Student: A phenylalanine on one of the target's helices sits against two helices of the binder. The target is ribosomal RNA large subunit methyltransferase H from Bacillota, and the binder is a 90-residue minibinder.

Target: MLSVRVICVGKLGEKFWKQACDEYIKRLSGYCKPEVIELPEQKLPDTPSAGQIQNALEKEAKLIREKIPQGAAVIAMCVEGKTMSSEQLAQTIGNLTVSGTSKLAVLIGGSCGLDEGLKREAKIRLSMSPMTFPHHLARVMVLEQIYRALNIQEGGKYHK

Starting binder: SNEDALMDLLDFFGELDEYPRNGSISFDGKENGGKIDAAAKRRYISAAEAIIEELEEHIEESDDEDEKEEDREMIEFLRQFIEYLNQLKS

Predicted structure:
């Protein structure tokens, strides 16, 4: 059975965000072994320098790498990534599993995104949409999109 | 409940193939001017309004300025979403 580890930077503020994530984790457990790991976001001043941003991203990347399972296919969520329809994502995950992938690691950065090294190392750079979605909504949307893709693979009716 | 409202909105957002970089909301399945079923439109607007109300209560009760700013950002997004839905033909 496929394992899916979502590694995200930052905390959810409101209870209903956490409850929504928990609901999609429950739904995902019908198709895979889901896990969400929250990592601390580095604090930055209101107008950080490029150096301060780079240092924060490198610290976050170190923590992220420690949580990537050995042998996992890495999907980095980033604006510059490839946009996929739900059907395309389902096909992409399906192709990975057919070719022997048993572990996925999905990376969601904090307010400054992901370290460039992590993005270059990822097997897939995936974009859901431009970065206008609020941070908390984006995390729930990633979980929903993975669920939708796996539901499509199993012939489910969640996706129209 | 507000969880149910969020789940309804996520179902709608899950139909997005691409969100335009220029800040416009673009929703899948429409070639000519964007259309939405009238009952779905009412449901999504009601869901967005329920979440806005909860976030406004959270802002009034919270002492955490970072959380309140995130709530305000989310409220603004949902208001733009409601405006977008109101422009669609039913």
């Amino acid at each position: 059975m496929l394992s899916v580890r979502v590694i995200c930077v930052g905390k959810l503020g409101e209870k209903f965000w956490k409850q929504a994530c928990d609901e999609y984790i429950k739904r995902l457990s019908g198709y895979c072994k889901p896990e969400v790991i929250e990592l601390p976001e580095q604090k930055l001043p209101d107008t950080p320098s490029a150096g301060q941003i780079q240092n924060a991203l490198e610290k976050e990347a170190k923590l992220i790498r420690e949580k990537i399972p050995q042998g996992a296919a890495v999907i980095a969520m980033c604006v510059e990534g490839k946009t996929m329809s739900s059907e395309q994502l389902a096909q992409t995950i399906g192709n990975l599993t057919v070719s022997g992938t048993s572990k996925l690691a999905v990376l969601i950065g904090g307010s400054c995104g992901l370290d460039e090294g992590l993005k270059r190392e990822a097997k897939i750079r995936l974009s859901m949409s431009p970065m206008t979605f609020p941070h908390h909504l984006a995390r729930v949307m990633v979980l929903e999109q993975i669920y939708r893709a796996l539901n499509i693979q199993e012939g489910g009716k969640y996706h129209k | 409940s507000n969880e149910d409202a969020l789940m309804d909105l996520l179902d709608f957002f899950g139909e997005l193939d691409e969100y335009p970089r220029n800040g416009s909301i673009s929703f899948d399945g429409k070639e000519n001017g964007g259309k939405i079923d009238a009952a779905a439109k009412r449901r999504y607007i009601s869901a967005a309004e329920a979440i806005i109300e909860e976030l406004e209560e959270h802002i009034e009760e919270s002492d955490d300025e970072d959380e309140k700013e995130e709530d305000r950002e989310m409220i603004e997004f949902l208001r733009q979403f409601i405006e977008y839905l109101n422009q669609l033909k039913s």

How do they meet?

Tutor: Every structure and outcome here is a model's prediction, not an experimental finding. That phenylalanine is target Phe16. Binder helix 1 runs from it past target Ala20, Tyr24 and Met141 to Arg148. Helix 2 also covers Phe16, while helix 3 lies against target Phe133, Pro134 and Leu137. Each mutant is built on and compared with the best design so far, the reference.

Student: What does D11R do in helix 1?

Tutor: Predicted affinity is higher, so this becomes the reference. Binder Arg11 keeps the backbone hydrogen bond to target Arg148, adds hydrogen bonds to the backbone of Lys157 and Tyr158, and rests against Tyr158. Its length probably reaches partners that aspartate cannot.

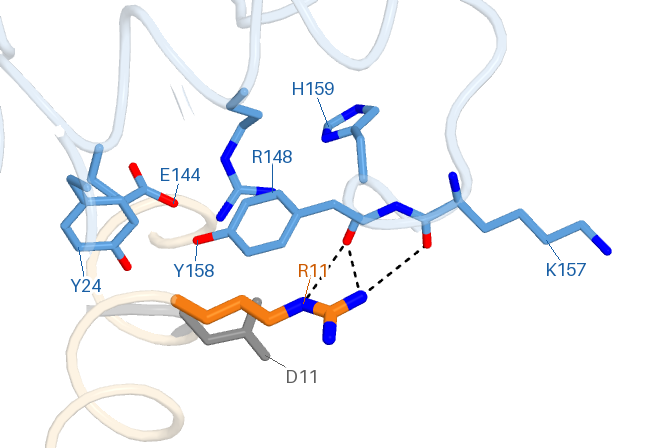
D11R, with the old side chain gray, the new one orange, and target residues including Arg148, Lys157 and Tyr158 blue. The close-ups each come from a single predicted structure, whose polar contacts are dashed; some don't hold up in repeat predictions, and the text doesn't count them.

Student: And N22E, in the loop after helix 1?

Tutor: It scores below the reference. Neither side chain has a lasting target contact. Elsewhere, binder Glu18 nears the like-charged target Glu87 and binder Arg11 loses its bond to target Lys157, so the cost may be indirect.

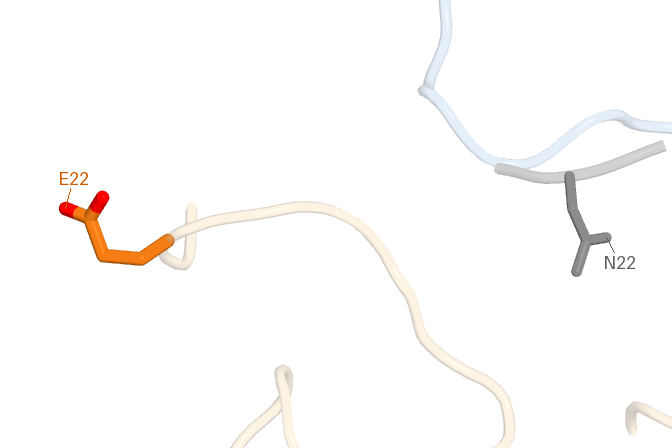
N22E, with the old binder laid onto the new pose.

Student: What about L10V, in helix 1?

Tutor: This change is predicted to be beneficial, and joins D11R in the reference. Binder Val10 retains leucine's contacts with target Tyr24, Val140 and Met141, and adds Glu144. A smaller hydrophobic side chain may let the helix settle better against this largely nonpolar patch.

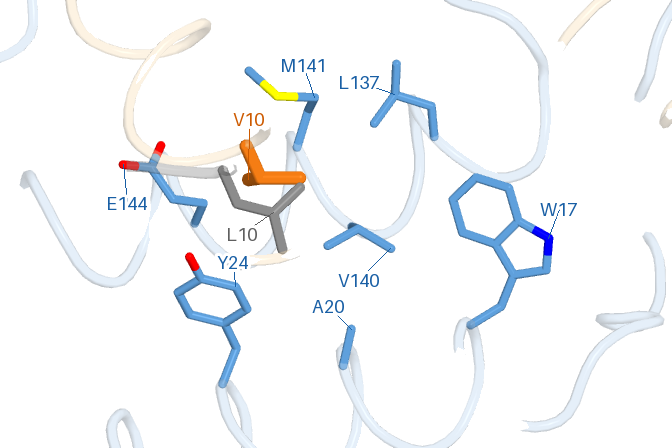
L10V among target Tyr24, Val140, Met141 and Glu144.

Student: How does M7E+R11D fare, on the same helix?

Tutor: It scores far below the reference. Binder Glu7 and Asp11 form salt bridges with target Arg27 and Arg148, respectively. However, Met7's packing against target Ala20, Glu23 and Tyr24 disappears, as does Arg11's hold on target Tyr158. The new charge pairs apparently cannot compensate, though neither change is tested alone here.

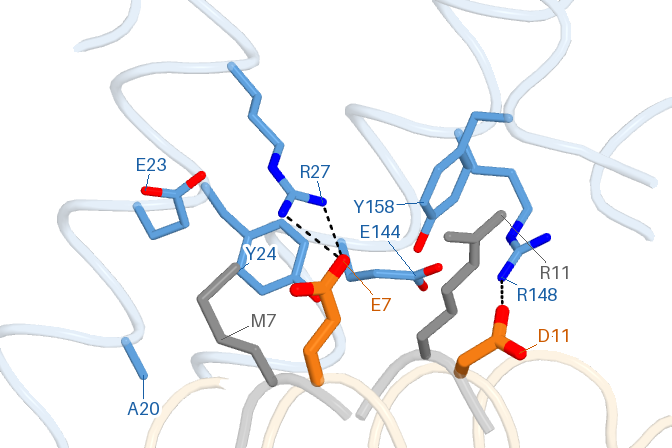
M7E+R11D with target Tyr24, Arg27, Arg148 and Tyr158.

Student: And V10L+Y19F+E54V, spanning helix 1, the loop and helix 2?

Tutor: Predicted affinity is lower. Binder Phe19 gains target Phe133 and binder Val54 still meets target Phe16, but Leu10 gives up target Glu144. Undoing the earlier valine change is a plausible cause, although the other changes could contribute.

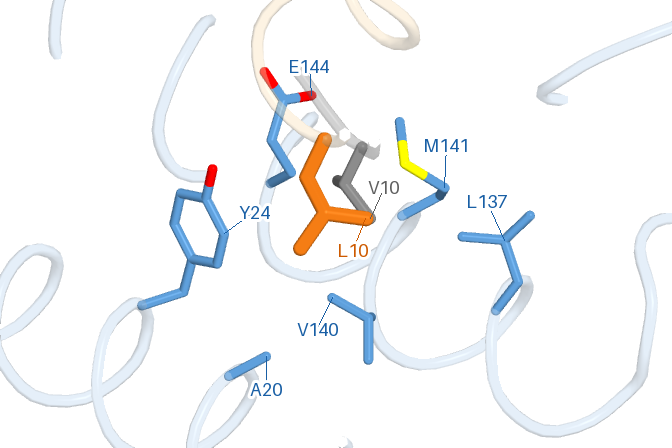
V10L beside target Tyr24, Val140, Met141 and Glu144.

Student: What happens with L6E in helix 1?

Tutor: It is expected to hurt greatly. Binder Leu6 nestles against target Phe16, Trp17 and Ala20, whereas the mutant cannot be placed reliably on the target. Burying a charge in that hydrophobic patch is probably costly.

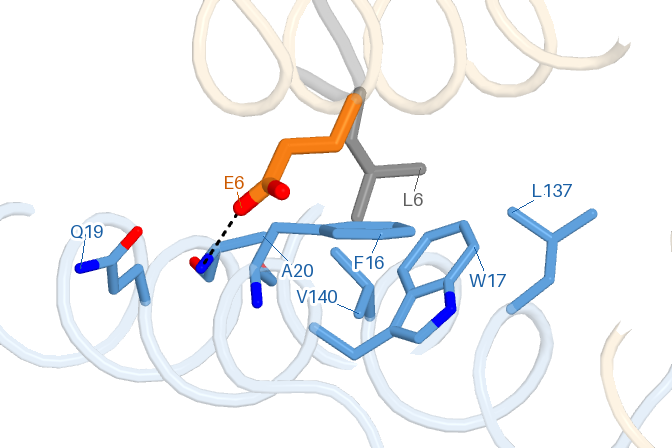
L6E with target Phe16, Trp17 and Ala20.

Student: How about V10M+Y19I?

Tutor: That mutant is far inferior by the score. Binder Met10 picks up target Leu137 but loses Glu144. Binder Tyr19 only grazes target Ser129 and Pro130, and Ile19 finds no stable partner. Extra bulk at position 10 may be responsible, but the pair does not isolate it.

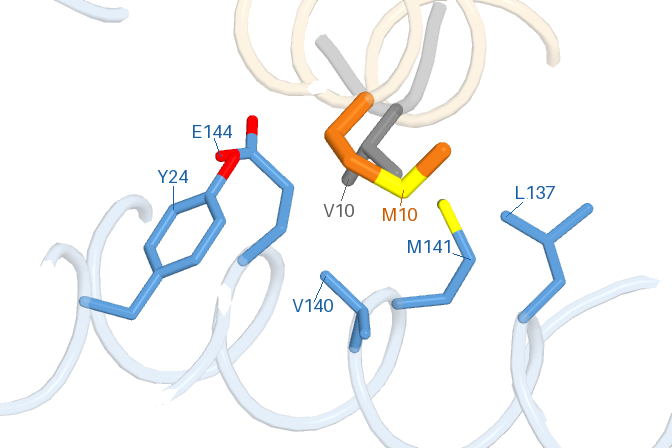
V10M near target Tyr24, Leu137, Met141 and Glu144.

Student: What of M7E+D17S+E18F, all in helix 1?

Tutor: Predicted affinity is much lower. Binder Ser17 hydrogen-bonds to the backbone of target Met128, and binder Phe18 lies against target Met84, Ser85, Ser86, Gln145 and Arg148. Yet binder Glu7 again trades methionine's packing for a salt bridge to target Arg27, which may outweigh those additions.

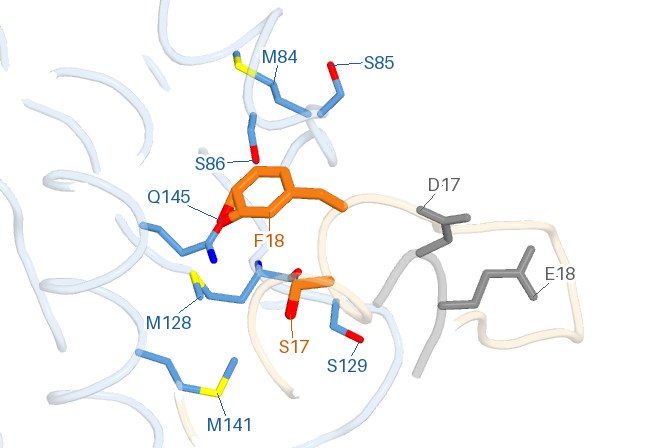
D17S+E18F near target Ser85, Ser86 and Met128, with the old binder laid onto the new pose.

Student: And V10L+G14A+E15F, along that helix?

Tutor: The combination is predicted to be strongly deleterious. Binder Leu10 swaps target Glu144 for Leu137, and binder Ala14, like glycine, only brushes the target. Binder Phe15 forfeits glutamate's salt bridge to target Lys160. Binder Leu6 and Met7 also lose some packing, suggesting a less well seated helix.

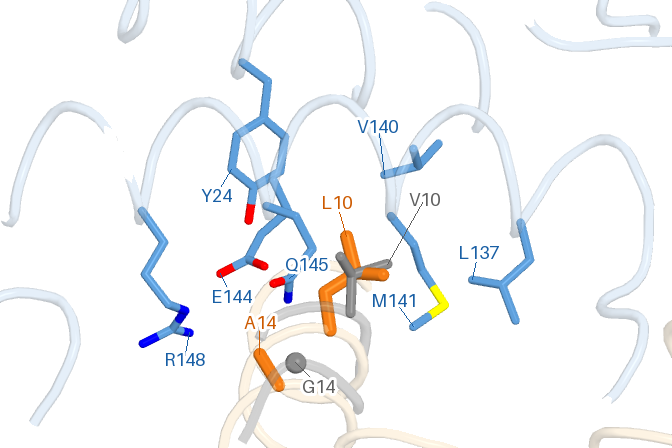
V10L+G14A facing target Tyr24, Met141, Glu144 and Arg148.

Student: What does Y19D do by itself?

Tutor: It is predicted to be neutral, so the reference stays. Binder Tyr19's faint contact with target Ser129 and Pro130 vanishes and aspartate gains none, suggesting this loop side chain contributes little.

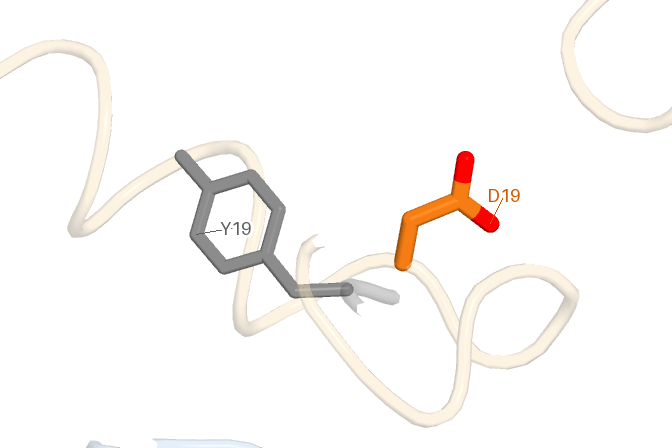
Y19D, with the old binder overlaid on the new pose.

Student: How does R11K+E54S+F77T compare, with a change in each helix?

Tutor: It scores far below the reference. Binder Lys11 still touches target Tyr158 but loses the bond to its backbone, and binder Ser54 scarcely reaches target Phe16. Binder Phe77 spans target Met131, Phe133, Pro134 and Leu137, of which threonine keeps only Pro134. Any of these losses could matter.

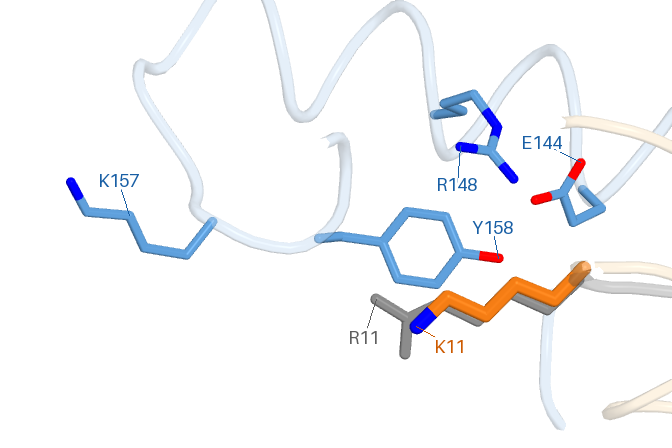
R11K beside target Glu144, Arg148, Lys157 and Tyr158.

Student: And L6V+F77S?

Tutor: Predicted affinity is far lower, and no dependable binding arrangement emerges. Both changes shrink hydrophobic binder side chains, one facing target Phe16 and Trp17, the other Phe133 and Leu137. Lost packing is a likely cause, though their shares cannot be separated.

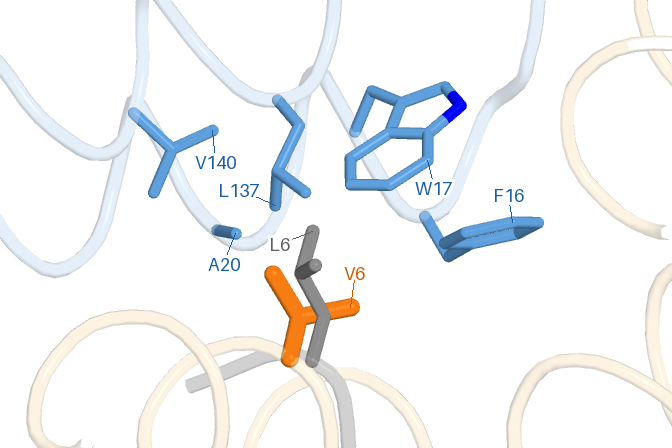
L6V with target Phe16, Trp17 and Ala20.

Student: What about E54Q in helix 2?

Tutor: It scores about level with the reference and is not kept. Binder Gln54 stays against target Phe16 and replaces a like-charge approach to target Glu14 with a hydrogen bond. Binder Glu15 meanwhile loses its salt bridge to target Lys160, possibly offsetting that.

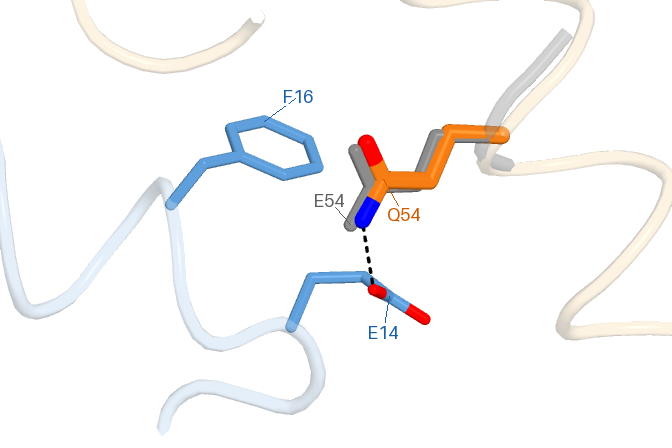
E54Q next to target Glu14 and Phe16.

Student: And the loop charge reversal R21E?

Tutor: Predicted affinity is essentially unchanged, and the reference stands. Binder Arg21 touches target Pro130 while glutamate has no persistent partner, so that contact seems dispensable.

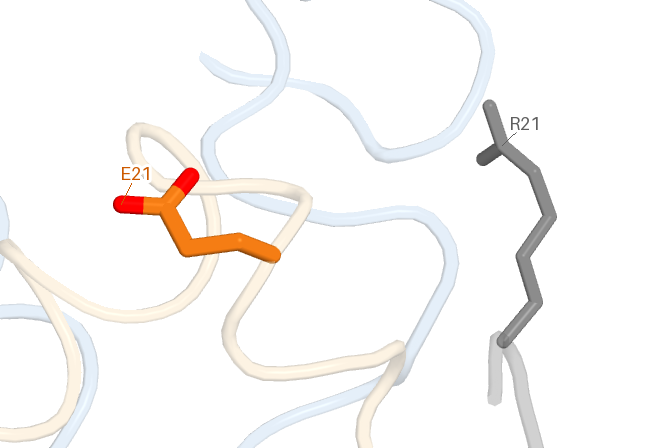
R21E, with the old binder superposed on the new pose.

Student: What does F77H do in helix 3?

Tutor: It is expected to hurt severely, and the binder's placement becomes uncertain. Histidine is aromatic, but smaller and more polar than phenylalanine, so it probably suits the nonpolar surface of target Met131, Phe133, Pro134 and Leu137 poorly.

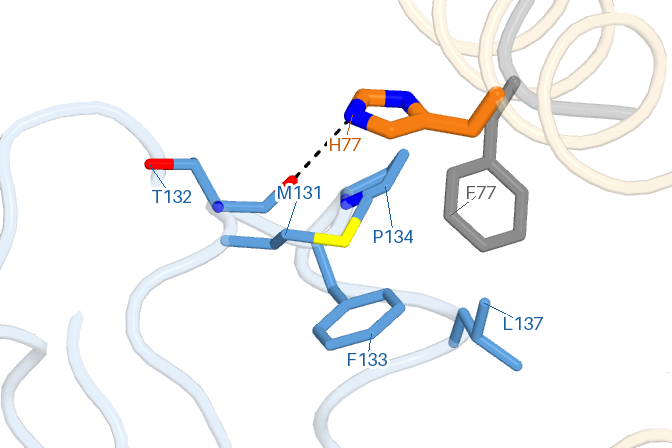
F77H with target Met131, Phe133, Pro134 and Leu137.

Student: How about E3F+V10Y in helix 1?

Tutor: This mutant is far inferior by the score, with no trustworthy pose to read contacts from. In the reference, binder Glu3 touches target Gln19 and binder Val10 fits against target Tyr24 and Met141. Tyrosine may overcrowd that spot, but E3F could also contribute.

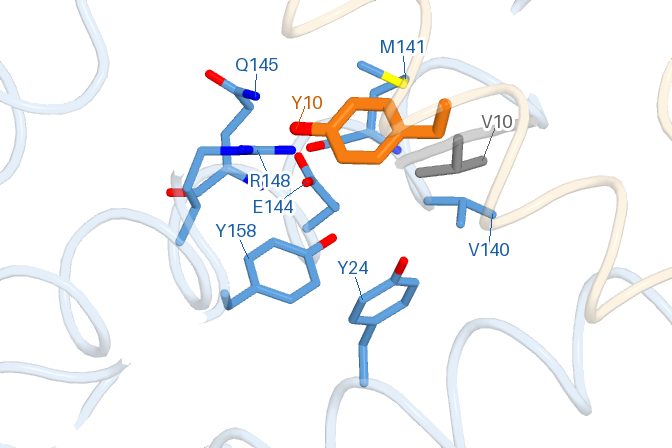
V10Y near target Tyr24, Met141 and Glu144, with the mutant laid onto the earlier design's pose.

Student: And N2A+D17V, at opposite ends of helix 1?

Tutor: It scores above the reference and replaces it. Binder Ala2 touches target Phe16 as asparagine does. Binder Asp17 has no settled contact, whereas Val17 meets target Ser129 and Phe133, and neighbouring binder Glu18 now hydrogen-bonds to target Ser86. The new nonpolar contact may explain the gain, but neither change is isolated.

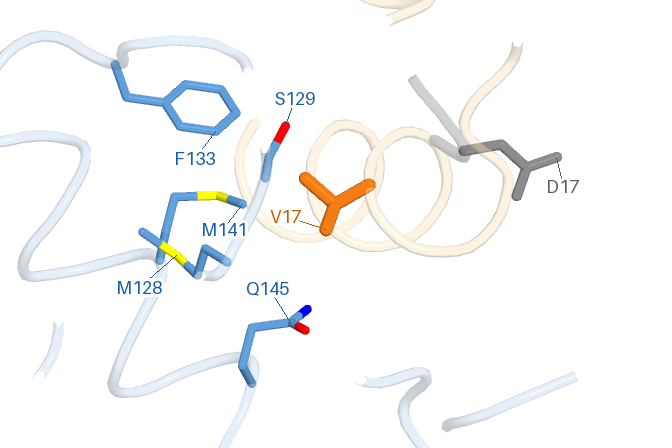
D17V near target Ser129 and Phe133, with the old binder laid onto the new pose.

Student: What comes of M7L+F13L+G14S, in the same helix?

Tutor: Predicted affinity is higher, and all three are carried forward. Binder Leu7 keeps target Ala20, Glu23 and Tyr24, and binder Leu13 keeps target Leu137 and Met141. Binder Ser14 presses against target Glu144, which glycine only skims. The fit may be snugger, but the credit belongs to the set.

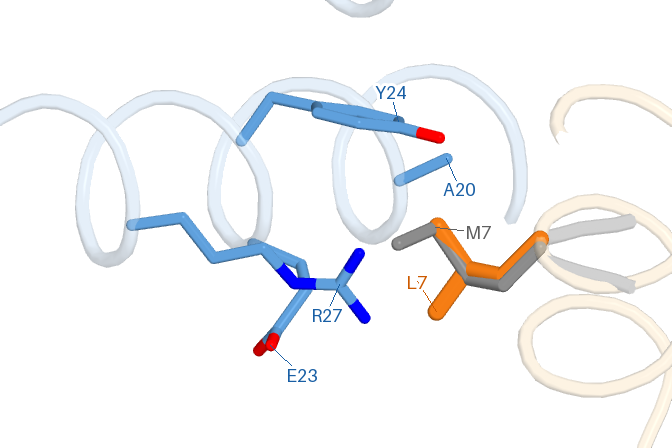
M7L beside target Ala20, Glu23, Tyr24 and Arg27.

Student: Which design is best overall?

Tutor: The one carrying N2A+M7L+L10V+D11R+F13L+G14S+D17V. It scores far above the start, and its interface is predicted with confidence.

Final binder: SAEDALLDLVRFLSELVEYPRNGSISFDGKENGGKIDAAAKRRYISAAEAIIEELEEHIEESDDEDEKEEDREMIEFLRQFIEYLNQLKS

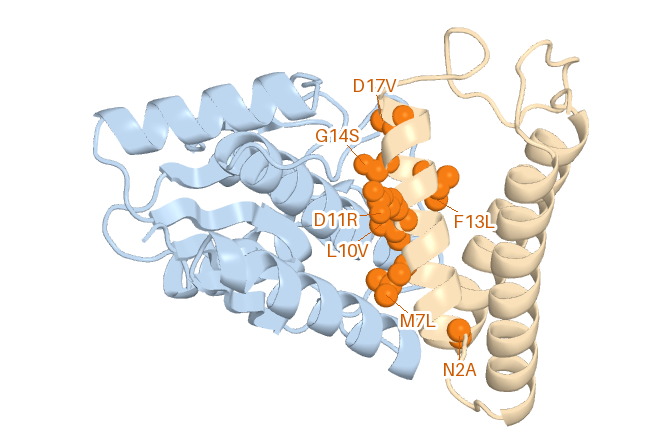
The final complex, with the target pale blue, the binder pale orange, and side chains that differ from the start as orange spheres.

Student: So what does this target want from a binder?

Tutor: The predictions favor well-fitted hydrophobic side chains with polar contacts around them. Single changes give the clearest evidence: binder Leu6 against target Phe16 and Trp17, a compact Val10 against target Tyr24, Val140 and Met141, Phe77 over target Phe133, Pro134 and Leu137, and a long Arg11 reaching the backbone of target Tyr158.

Combined changes support, less directly, leucines at binder positions 7 and 13, serine at 14 and valine at 17. Binder positions 19, 21 and 54 each tolerate the single change tried there.

The predictions disfavor glutamate at binder positions 6 and 22 and polar replacements at 77, and probably also glutamate at 7 and anything bulkier than valine at 10. Avoid trading hydrophobic packing for a salt bridge, since the mutants that do so here score far below their reference.